# Fitting a nanobody to a helix-turn-helix protein

The surface our binder covers runs from a helix across neighboring strands and a loop, mixing positively charged side chains with hydrophobic ones. It belongs to a helix-turn-helix domain-containing protein from Endozoicomonas.

Target sequence: MDIEDLIIKGHLPSEVICTPKAFAQSLDISEHVVRHWMKQGLLPLFRIGRRVFINMLLLREQIAKGQNNIPLK

Starting nanobody: QVQLVESGGGLVQAGGSLRLSCAASGSLSSILSMGWYRQAPGKERELVAAIFSGGSTNYADSVKGRFTISRDNAKNTVYLQMNSLKPEDTAVYYCNFQDLYEDDDELLMEDYWGKGTPVTVSS

Here is the predicted structure of the unmutated complex.
């Protein structure tokens, strides 16, 4: 069973990686805004094949180190 | 159609320096990373250095302190300054750009690779 199968079947917990849609829903914002942030290099990413996810583990670590602000430009 | 053009390779004596350049042509949407990989004969391709859109860098342990990656975003160009070269740095060096783009409402990442530029470090 590869990693992609684990994600599709829900075996990897969302606290490690997150889809743009799920991240947008958790913040009550549009997915388009989250995709824009991803394109601007403002969020840490995790890649599986050609698909791209938010690296929630790294994001939590960055926040814990006091990186509490994503510049919106 | 995106094409990467590398330059700056060649033959150099140990202790010397080279500066590699790689420029992208064509339409890129959002470049997330630019980087350099190398492959010596009989070995797997390995990461040498990468620079990410946010400005952070990552280096292989074997090149830290000797190599410096930099970029010119206006020209979609990445550079690798290679100092204190050693014979074990002999390899074909490849540039890589990772482009994050949308296709049919999917967010996808595409890798683009150069043809490679050989670097030979003689003792």
């Amino acid at each position: 069973m590869d990693i992609e199968d684990l994600i599709i079947k829900g075996h990897l917990p969302s606290e490690v990686i997150c889809t743009p849609k799920a991240f947008a829903q958790s913040l009550d914002i549009s997915e388009h805004v989250v995709r824009h942030w991803m394109k601007q290099g403002l969020l840490p990413l995790f890649r599986i094949g050609r698909r791209v996810f938010i690296n929630m583990l790294l994001l939590r670590e960055q926040i814990a180190k006091g990186q509490n602000n994503i510049p919106l430009k | 159609q995106v094409q990467l053009v590398e330059s700056g390779g060649g033959l150099v004596q140990a202790g010397g320096s080279l500066r590699l350049s790689c420029a992208a042509s064509g339409s890129l949407s959002s470049i997330l990373s630019m980087g350099w990989y190398r492959q010596a004969p009989g070995k797997e391709r390995e990461l040498v250095a990468a620079i990410f859109s946010g400005g952070s860098t990552n280096y292989a342990d074997s090149v830290k302190g000797r190599f410096t990656i930099s970029r010119d975003n206006a020209k979609n160009t990445v550079y690798l300054q290679m100092n204190s070269l050693k014979p074990e740095d002999t390899a074909v060096y490849y540039c890589n750009f990772q482009d994050l783009y949308e296709d049919d409402d999917e967010l996808l990442m595409e890798d683009y690779w150069g043809k490679g530029t050989p670097v030979t470090v003689s003792s």

Residues are numbered sequentially along each chain, without an antibody numbering scheme. All the structures and binding effects here are computed, and none is measured.

At the start, the binder's CDR3 loop makes most of the contacts. Its Leu100 rests against target Met38, Lys39 and Val52, while its Glu102, Glu110 and Asp111 form salt bridges with target Lys39, Arg50 and Arg47, respectively. Each round modifies the running best, initially this design.

## Round 1: S56Y

Does S56Y make a better or a worse binder? Neither; predicted binding stays comparable. Binder position 56, in CDR2, finds no lasting contact as serine or tyrosine. Nearby, CDR1 trades some contacts and CDR2 gains others, with no apparent net benefit. We keep the starting design.

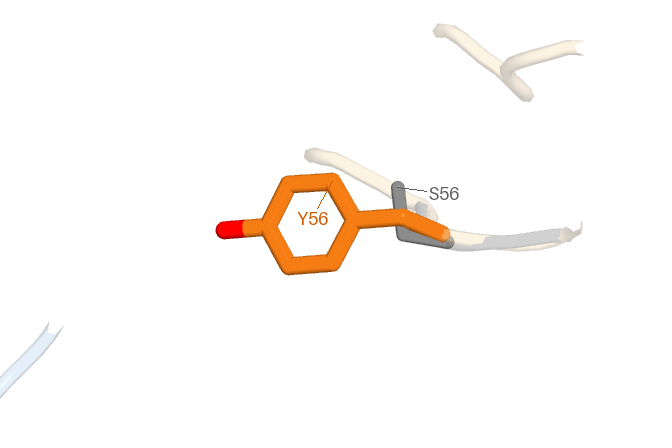
S56Y, with the old binder laid onto the new pose, the old side chain gray and the new one orange; target residues, blue in close-ups, are too distant to appear. The close-ups each come from a single predicted structure, whose polar contacts are dashed; a bond that most other predictions lack is treated as absent in the text.

## Round 2: S30Y/L100D

With S30Y/L100D, would the binder hold on more firmly? No, less firmly, by prediction. Binder Ser30 had hydrogen-bonded to the backbone of target Lys39, and the variant cannot be placed reliably. Putting a charge where binder Leu100 met hydrophobic side chains may be costly, but either swap could be responsible. Both are dropped.

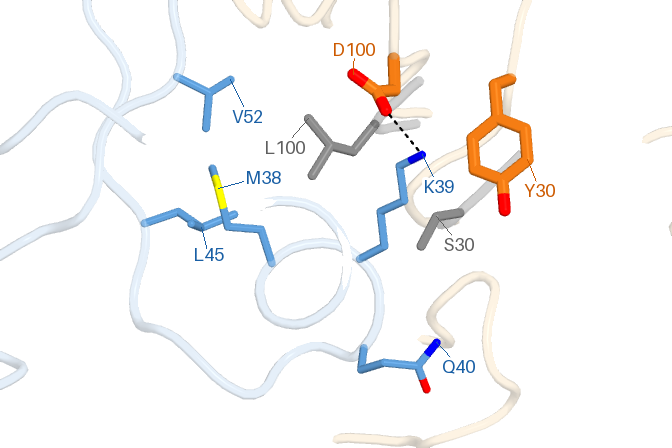
S30Y/L100D with target Met38, Lys39, Gln40, Leu45 and Val52.

## Round 3: E106Y/L107Y

Does E106Y/L107Y push predicted affinity up or down? Neither direction, it seems. The pose shifts: binder Tyr106 reaches target Ile8 and Arg51, while binder Tyr107 gives up leucine's contacts with target Met38 and Lys39, meets Pro20, and hydrogen-bonds to Glu31, Arg35 and the Val52 backbone. New contacts need not add up to a gain, and the starting design stays.

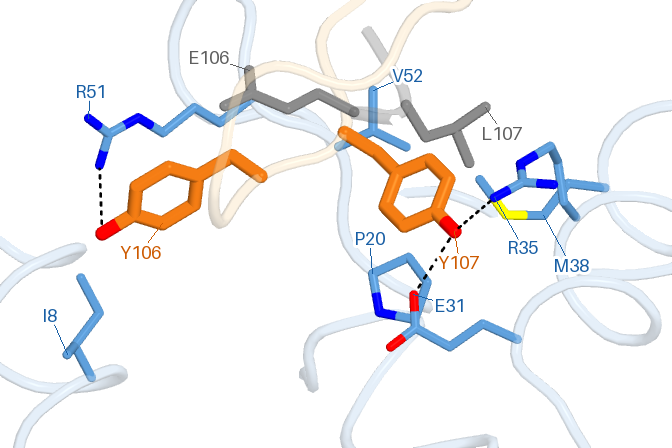
E106Y/L107Y with target Ile8, Pro20, Glu31, Arg35 and Arg51.

## Round 4: S53Y/D111N

Is the binder better or worse with S53Y/D111N? Worse, the prediction says. Binder Ser53 only grazed target Gln40 and Gly41, whereas binder Asp111 paired with target Arg47. Removing that acid's charge is a plausible cost, though an uncertain pose and a second swap leave the cause open. Neither is kept.

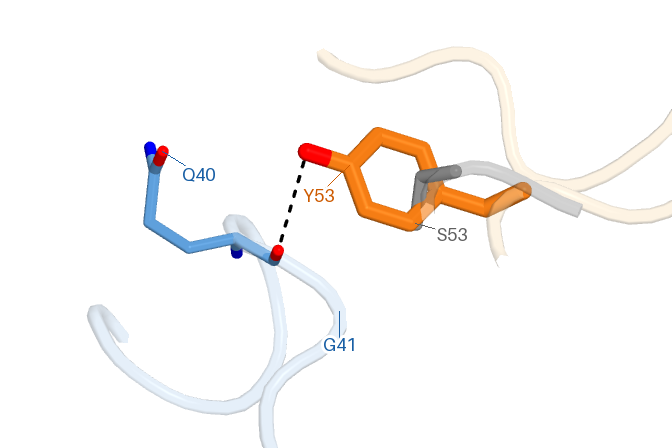
S53Y beside target Gln40 and Gly41.

## Round 5: L32S/E102D

Would L32S/E102D give a firmer hold? Yes, the modelled hold is firmer. Binder residue 32 leaves target Leu45 for Lys39. The shorter acid at binder position 102 keeps its salt bridge to target Lys39 and adds one to Arg35. Binder Phe52 and Ser53 also engage target Gln40, while binder Ser30 lets go. We cannot divide the credit, and both swaps enter the running best.

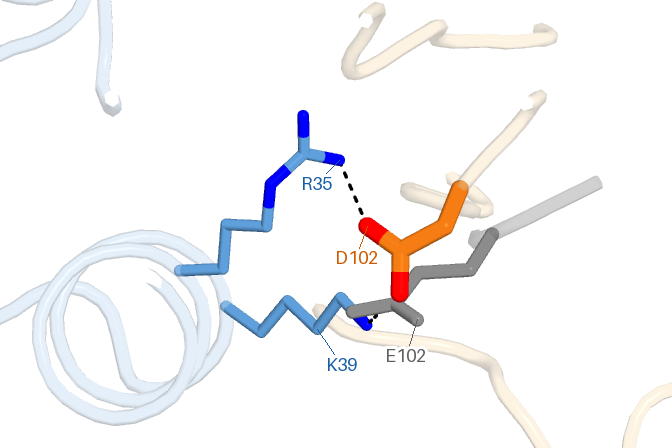
E102D with target Arg35 and Lys39.

## Round 6: L108M/D111Y

Which way does L108M/D111Y move the computed affinity? Down. Binder Met108 lies against target Arg50 and Arg51, as leucine did. Binder Tyr111 still touches target Arg47 but cannot form aspartate's salt bridge. As in round 4, the lost charge is a suspect, though it is not tested alone. We discard the pair.

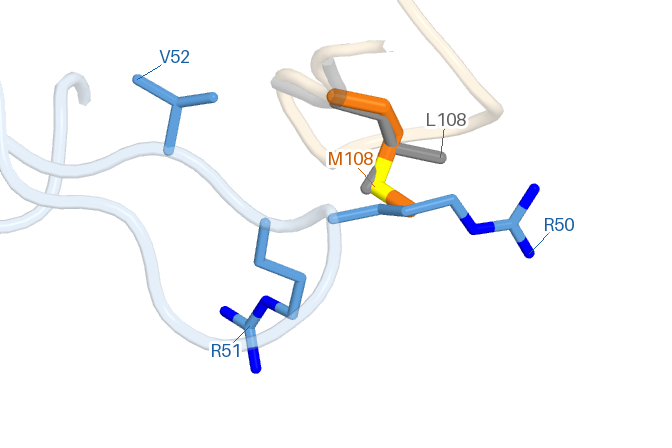
L108M with target Arg50, Arg51 and Val52.

## Round 7: F52Y/L108V

How would you judge F52Y/L108V, better or worse? Neither; it is predicted to be comparable. Binder Tyr52 loses phenylalanine's contact with target Gln40 and Gly41, while binder Val108 still reaches target Arg50 and Arg51. Binder Asp103 takes over from Glu110 in pairing with target Arg50, suggesting that the loop's acids can cover for each other. The running best stands.

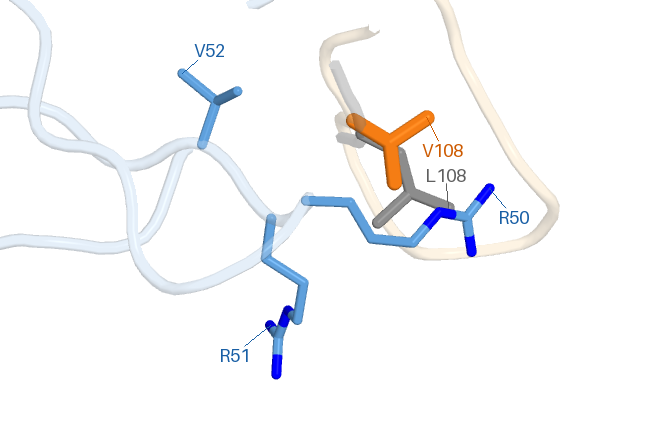
L108V with target Arg50, Arg51 and Val52.

## Round 8: M109W

Would the binder grip more tightly with M109W? No, less tightly in the prediction. Like methionine, binder Trp109 contacts target Arg47 and Val52 and makes a backbone hydrogen bond with Arg50. Elsewhere, binder Asp102 loses packing against target Arg35, and binder Leu100 gains it against target Val52. These contacts do not clearly explain the decline. Methionine stays.

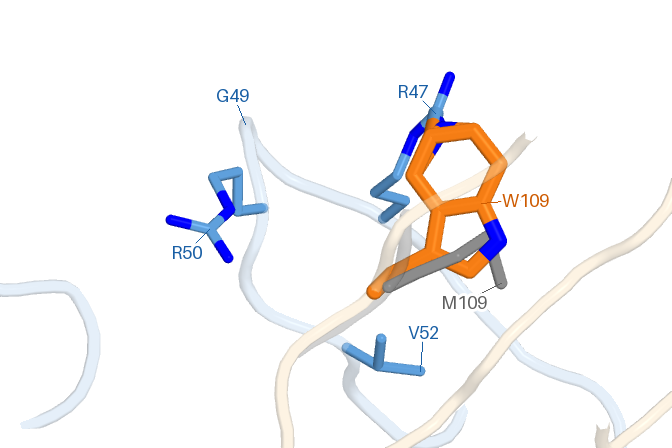
M109W with target Arg47, Gly49, Arg50 and Val52.

## Round 9: S53I

Does S53I raise or lower the expected affinity? Neither, apparently. Binder residue 53 exchanges a hydrogen bond to target Gln40 for packing against it. Its neighbors Phe52 and Gly54 lose their hold there, while binder Ser30 returns to target Lys39. The changes may simply cancel, and we keep serine.

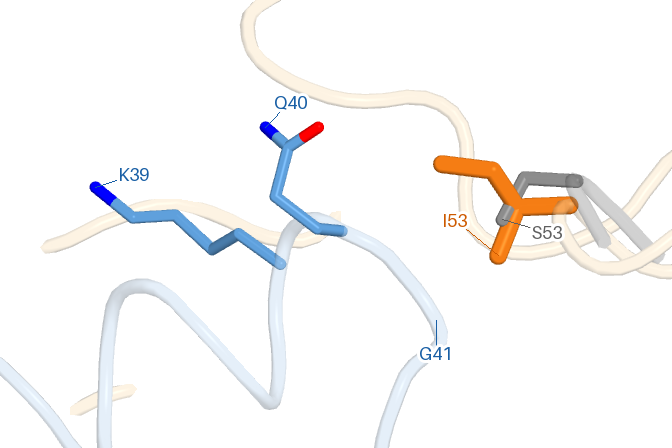
S53I with target Lys39, Gln40 and Gly41, the old binder laid onto the new pose.

## Round 10: S32K/M109E

Does S32K/M109E give us a better or a worse binder? A far worse one, by prediction, with no dependable pose. We can reason only from the old contacts: lysine at binder position 32 would face the like charge of target Lys39, and glutamate at binder position 109 would put a charge beside hydrophobic target Val52. Either could hurt, and neither is carried forward.

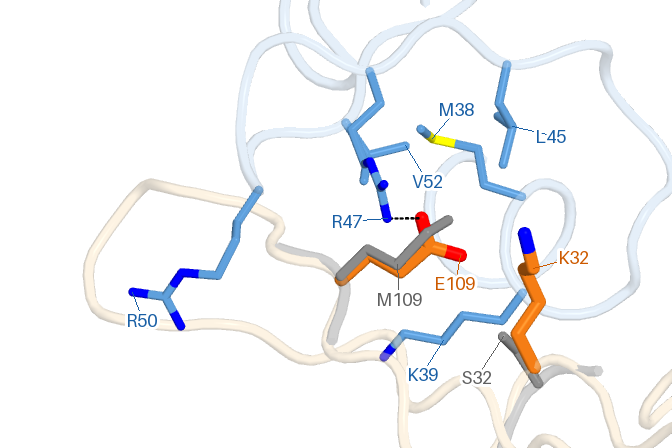
S32K/M109E with target Lys39, Arg47, Arg50 and Val52.

## Round 11: G54N/E110A

Would G54N/E110A strengthen the hold? No, the computed hold is about as firm as before. Binder Gly54's backbone hydrogen bond to target Gln40 disappears, as does binder Glu110's salt bridge to target Arg50, and neither replacement finds a steady partner. Those bonds look dispensable, or perhaps new packing by binder Ser30 and Leu100 compensates. The running best is unchanged.

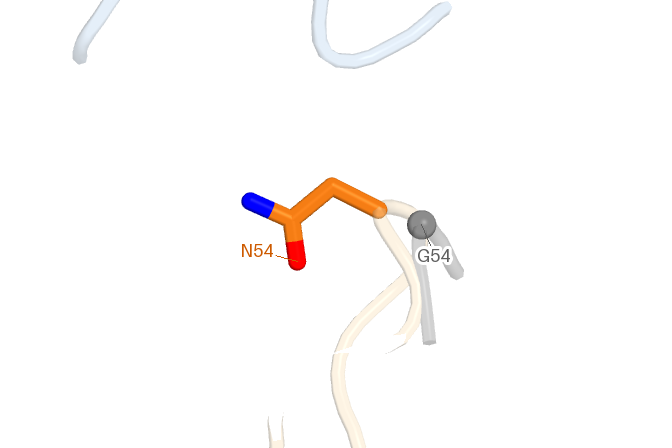
G54N, with the old binder laid onto the new pose and no target residue near enough to draw.

## Round 12: L107D

Where do you expect L107D to send affinity, up or down? Up, according to the prediction. In the running best, binder Leu107 lies against target Met38 and Val52. Aspartate keeps the backbone hydrogen bond with target Val52, touches Pro20 and forms a salt bridge with Arg35.

Meanwhile, binder Leu100 takes up the contacts with target Met38 and Val52, and binder Asp102 loses its salt bridges. Position 107 is probably a good place from which to pair with the arginine, since the hydrophobic patch stays covered. L107D joins the running best.

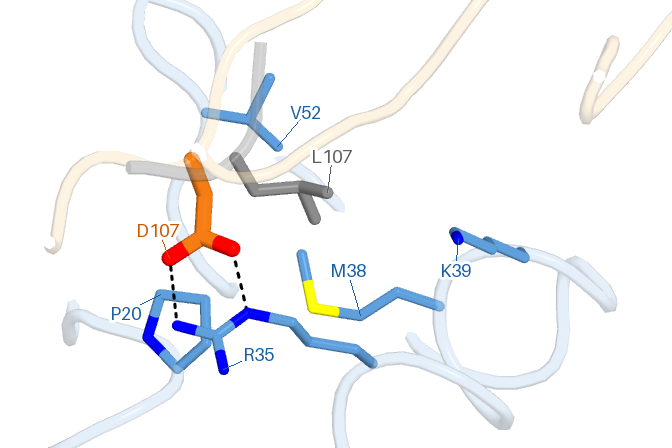
L107D with target Pro20, Arg35, Met38, Lys39 and Val52.

## Round 13: S56Y/Q98W

Is S56Y/Q98W a change for better or worse? For the better, as modelled. Binder Ser56, by now hydrogen-bonded to the backbone of target Gln40, becomes a tyrosine lying against target Gln40, Leu42 and Pro71. Binder Gln98 only brushed target Arg47, whereas tryptophan settles against target Leu45.

Both rings plausibly help by covering hydrophobic surface. S56Y made no difference in round 1, but it had no steady contact then, so we cannot give tryptophan all the credit. Both are carried forward.

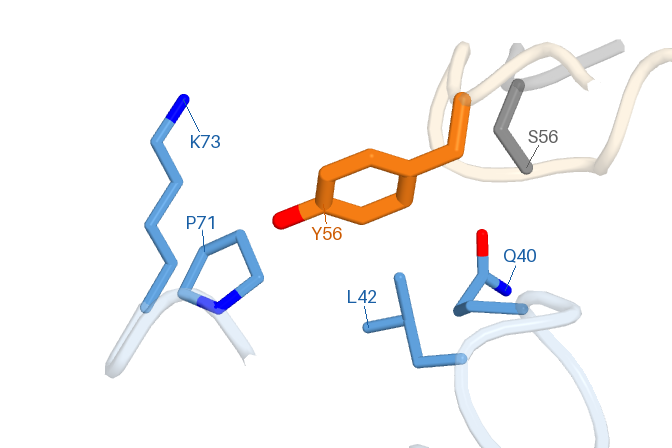
S56Y with target Gln40, Leu42, Pro71 and Lys73.

## Round 14: S32D/L108F

With S32D/L108F, would the target be held more firmly? Yes, more firmly, by prediction. Binder Asp32 adds a salt bridge to serine's contact with target Lys39. Binder Phe108 keeps leucine's partners, target Arg50 and Arg51, and aromatic rings generally suit arginine's flat, charged end.

Binder Asp105 and Glu106 also gain salt bridges to target Lys21 and Arg51, respectively, while binder Met109 slips off target Val52. Neither swap is isolated, and both enter the running best.

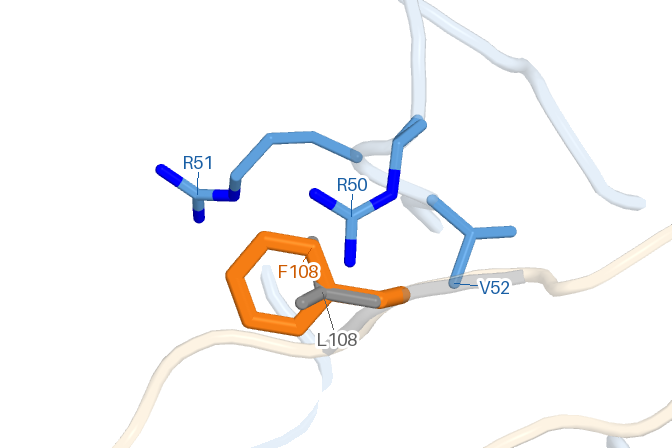
L108F with target Arg50, Arg51 and Val52.

## Round 15: D102W/M109V

Does D102W/M109V push modelled affinity up or down? Down. Binder Trp102 touches target Lys39 as well as Arg35, and binder Val109 keeps methionine's contacts while adding target Val52. The extra packing does not explain the result, although removing an acid near a positive surface may matter. We keep neither swap.

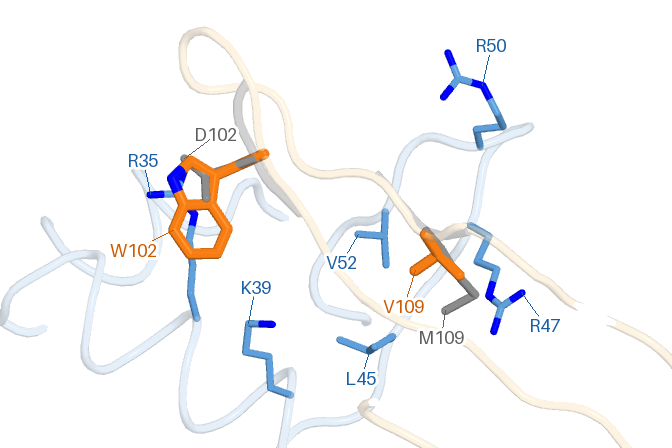
D102W/M109V with target Arg35, Lys39, Arg47, Arg50 and Val52.

## Round 16: Y56D/L100R

Would you call the Y56D/L100R binder better or worse? It is predicted to be far worse, and its placement is uncertain. Binder Tyr56 had covered target Gln40 and Leu42, and binder Leu100 had rested on target Met38 and Lys39. Both swaps bring charge to partly hydrophobic sites, and the arginine may also be repelled by target Lys39. The running best stays.

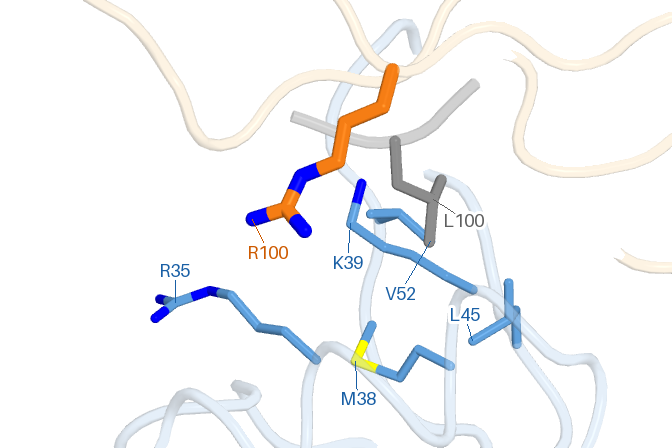
L100R with target Arg35, Met38, Lys39, Leu45 and Val52, the variant laid onto the earlier design's pose.

## Round 17: L100F/F108K

Would L100F/F108K tighten the grip? No, the computed grip is far weaker. Binder Phe100 spreads onto target Arg35 and Val52 but lacks leucine's backbone hydrogen bond to Lys39. Binder Lys108 loses target Arg51 and brings a positive charge up to Arg50, while binder Asp105 loses its bridge to target Lys21. Repulsion, crowding or both could be responsible. The pair is dropped.

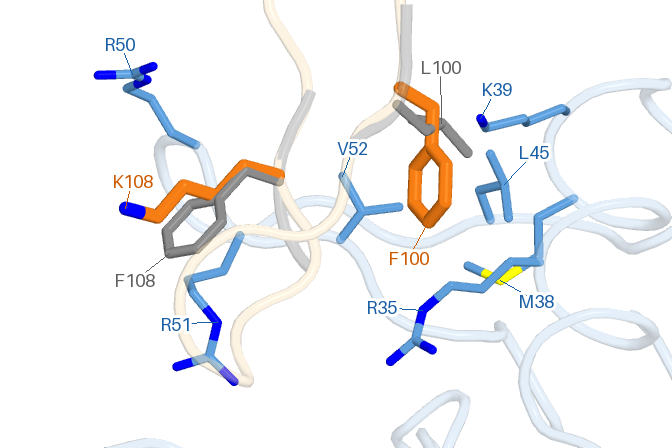
L100F/F108K with target Arg35, Met38, Lys39, Arg50, Arg51 and Val52.

## Round 18: D32Y/D107W

Does predicted affinity rise or fall with D32Y/D107W? It falls a long way, and no trustworthy pose emerges. Binder Asp32 and Asp107 had formed salt bridges with target Lys39 and Arg35. Bulky neutral rings cannot replace those bonds, which is a likely reason, though we cannot apportion the loss. Both aspartates stay.

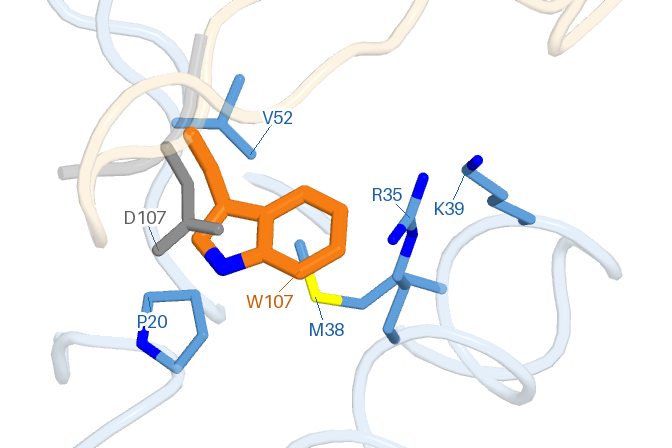
D107W with target Pro20, Arg35, Met38, Lys39 and Val52.

## What this target wants

The overall best is the design from round 14, carrying L32D/S56Y/Q98W/E102D/L107D/L108F relative to the start. It is predicted to bind far better than the starting nanobody, with a confidently modelled interface.

Final sequence: QVQLVESGGGLVQAGGSLRLSCAASGSLSSIDSMGWYRQAPGKERELVAAIFSGGYTNYADSVKGRFTISRDNAKNTVYLQMNSLKPEDTAVYYCNFWDLYDDDDEDFMEDYWGKGTPVTVSS

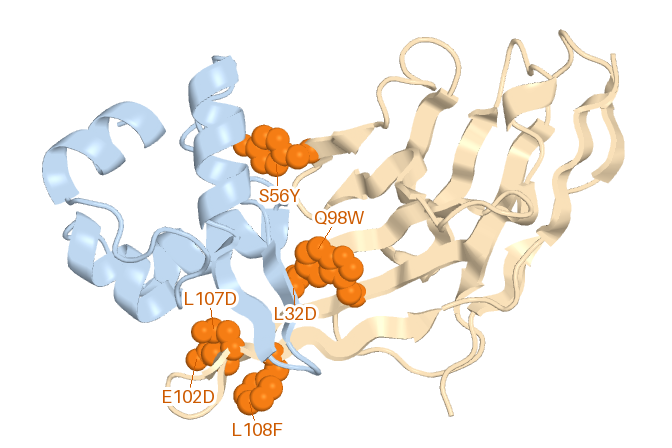
The whole final complex, with the target pale blue, the binder pale orange and the side chains that differ from the start as orange spheres.

The predictions favor acids placed against the target's positive charges. The clearest case is binder Asp107 facing target Arg35, the only gain traced to a single swap. Binder Asp32 and Asp111 pair with target Lys39 and Arg47, and binder Asp105 and Glu106 with target Lys21 and Arg51. Placement seems to matter, since the bridge from binder Glu110 can go without evident cost.

They also favor hydrophobic or aromatic side chains between those charges: binder Leu100 on target Met38 and Lys39, binder Trp98 on target Leu45, binder Tyr56 on target Gln40 and Leu42, and binder Phe108 on target Arg50 and Arg51. Methionine is the preferred residue among those tried at binder position 109, beside target Arg47.

The predictions disfavor tryptophan at binder position 109. On the less direct evidence of paired swaps, they also argue against replacing binder Leu100, putting lysine at binder position 32 or 108, adding an acid at 56 or 109, and trading the binder's aspartates at 32, 102, 107 or 111 for neutral side chains.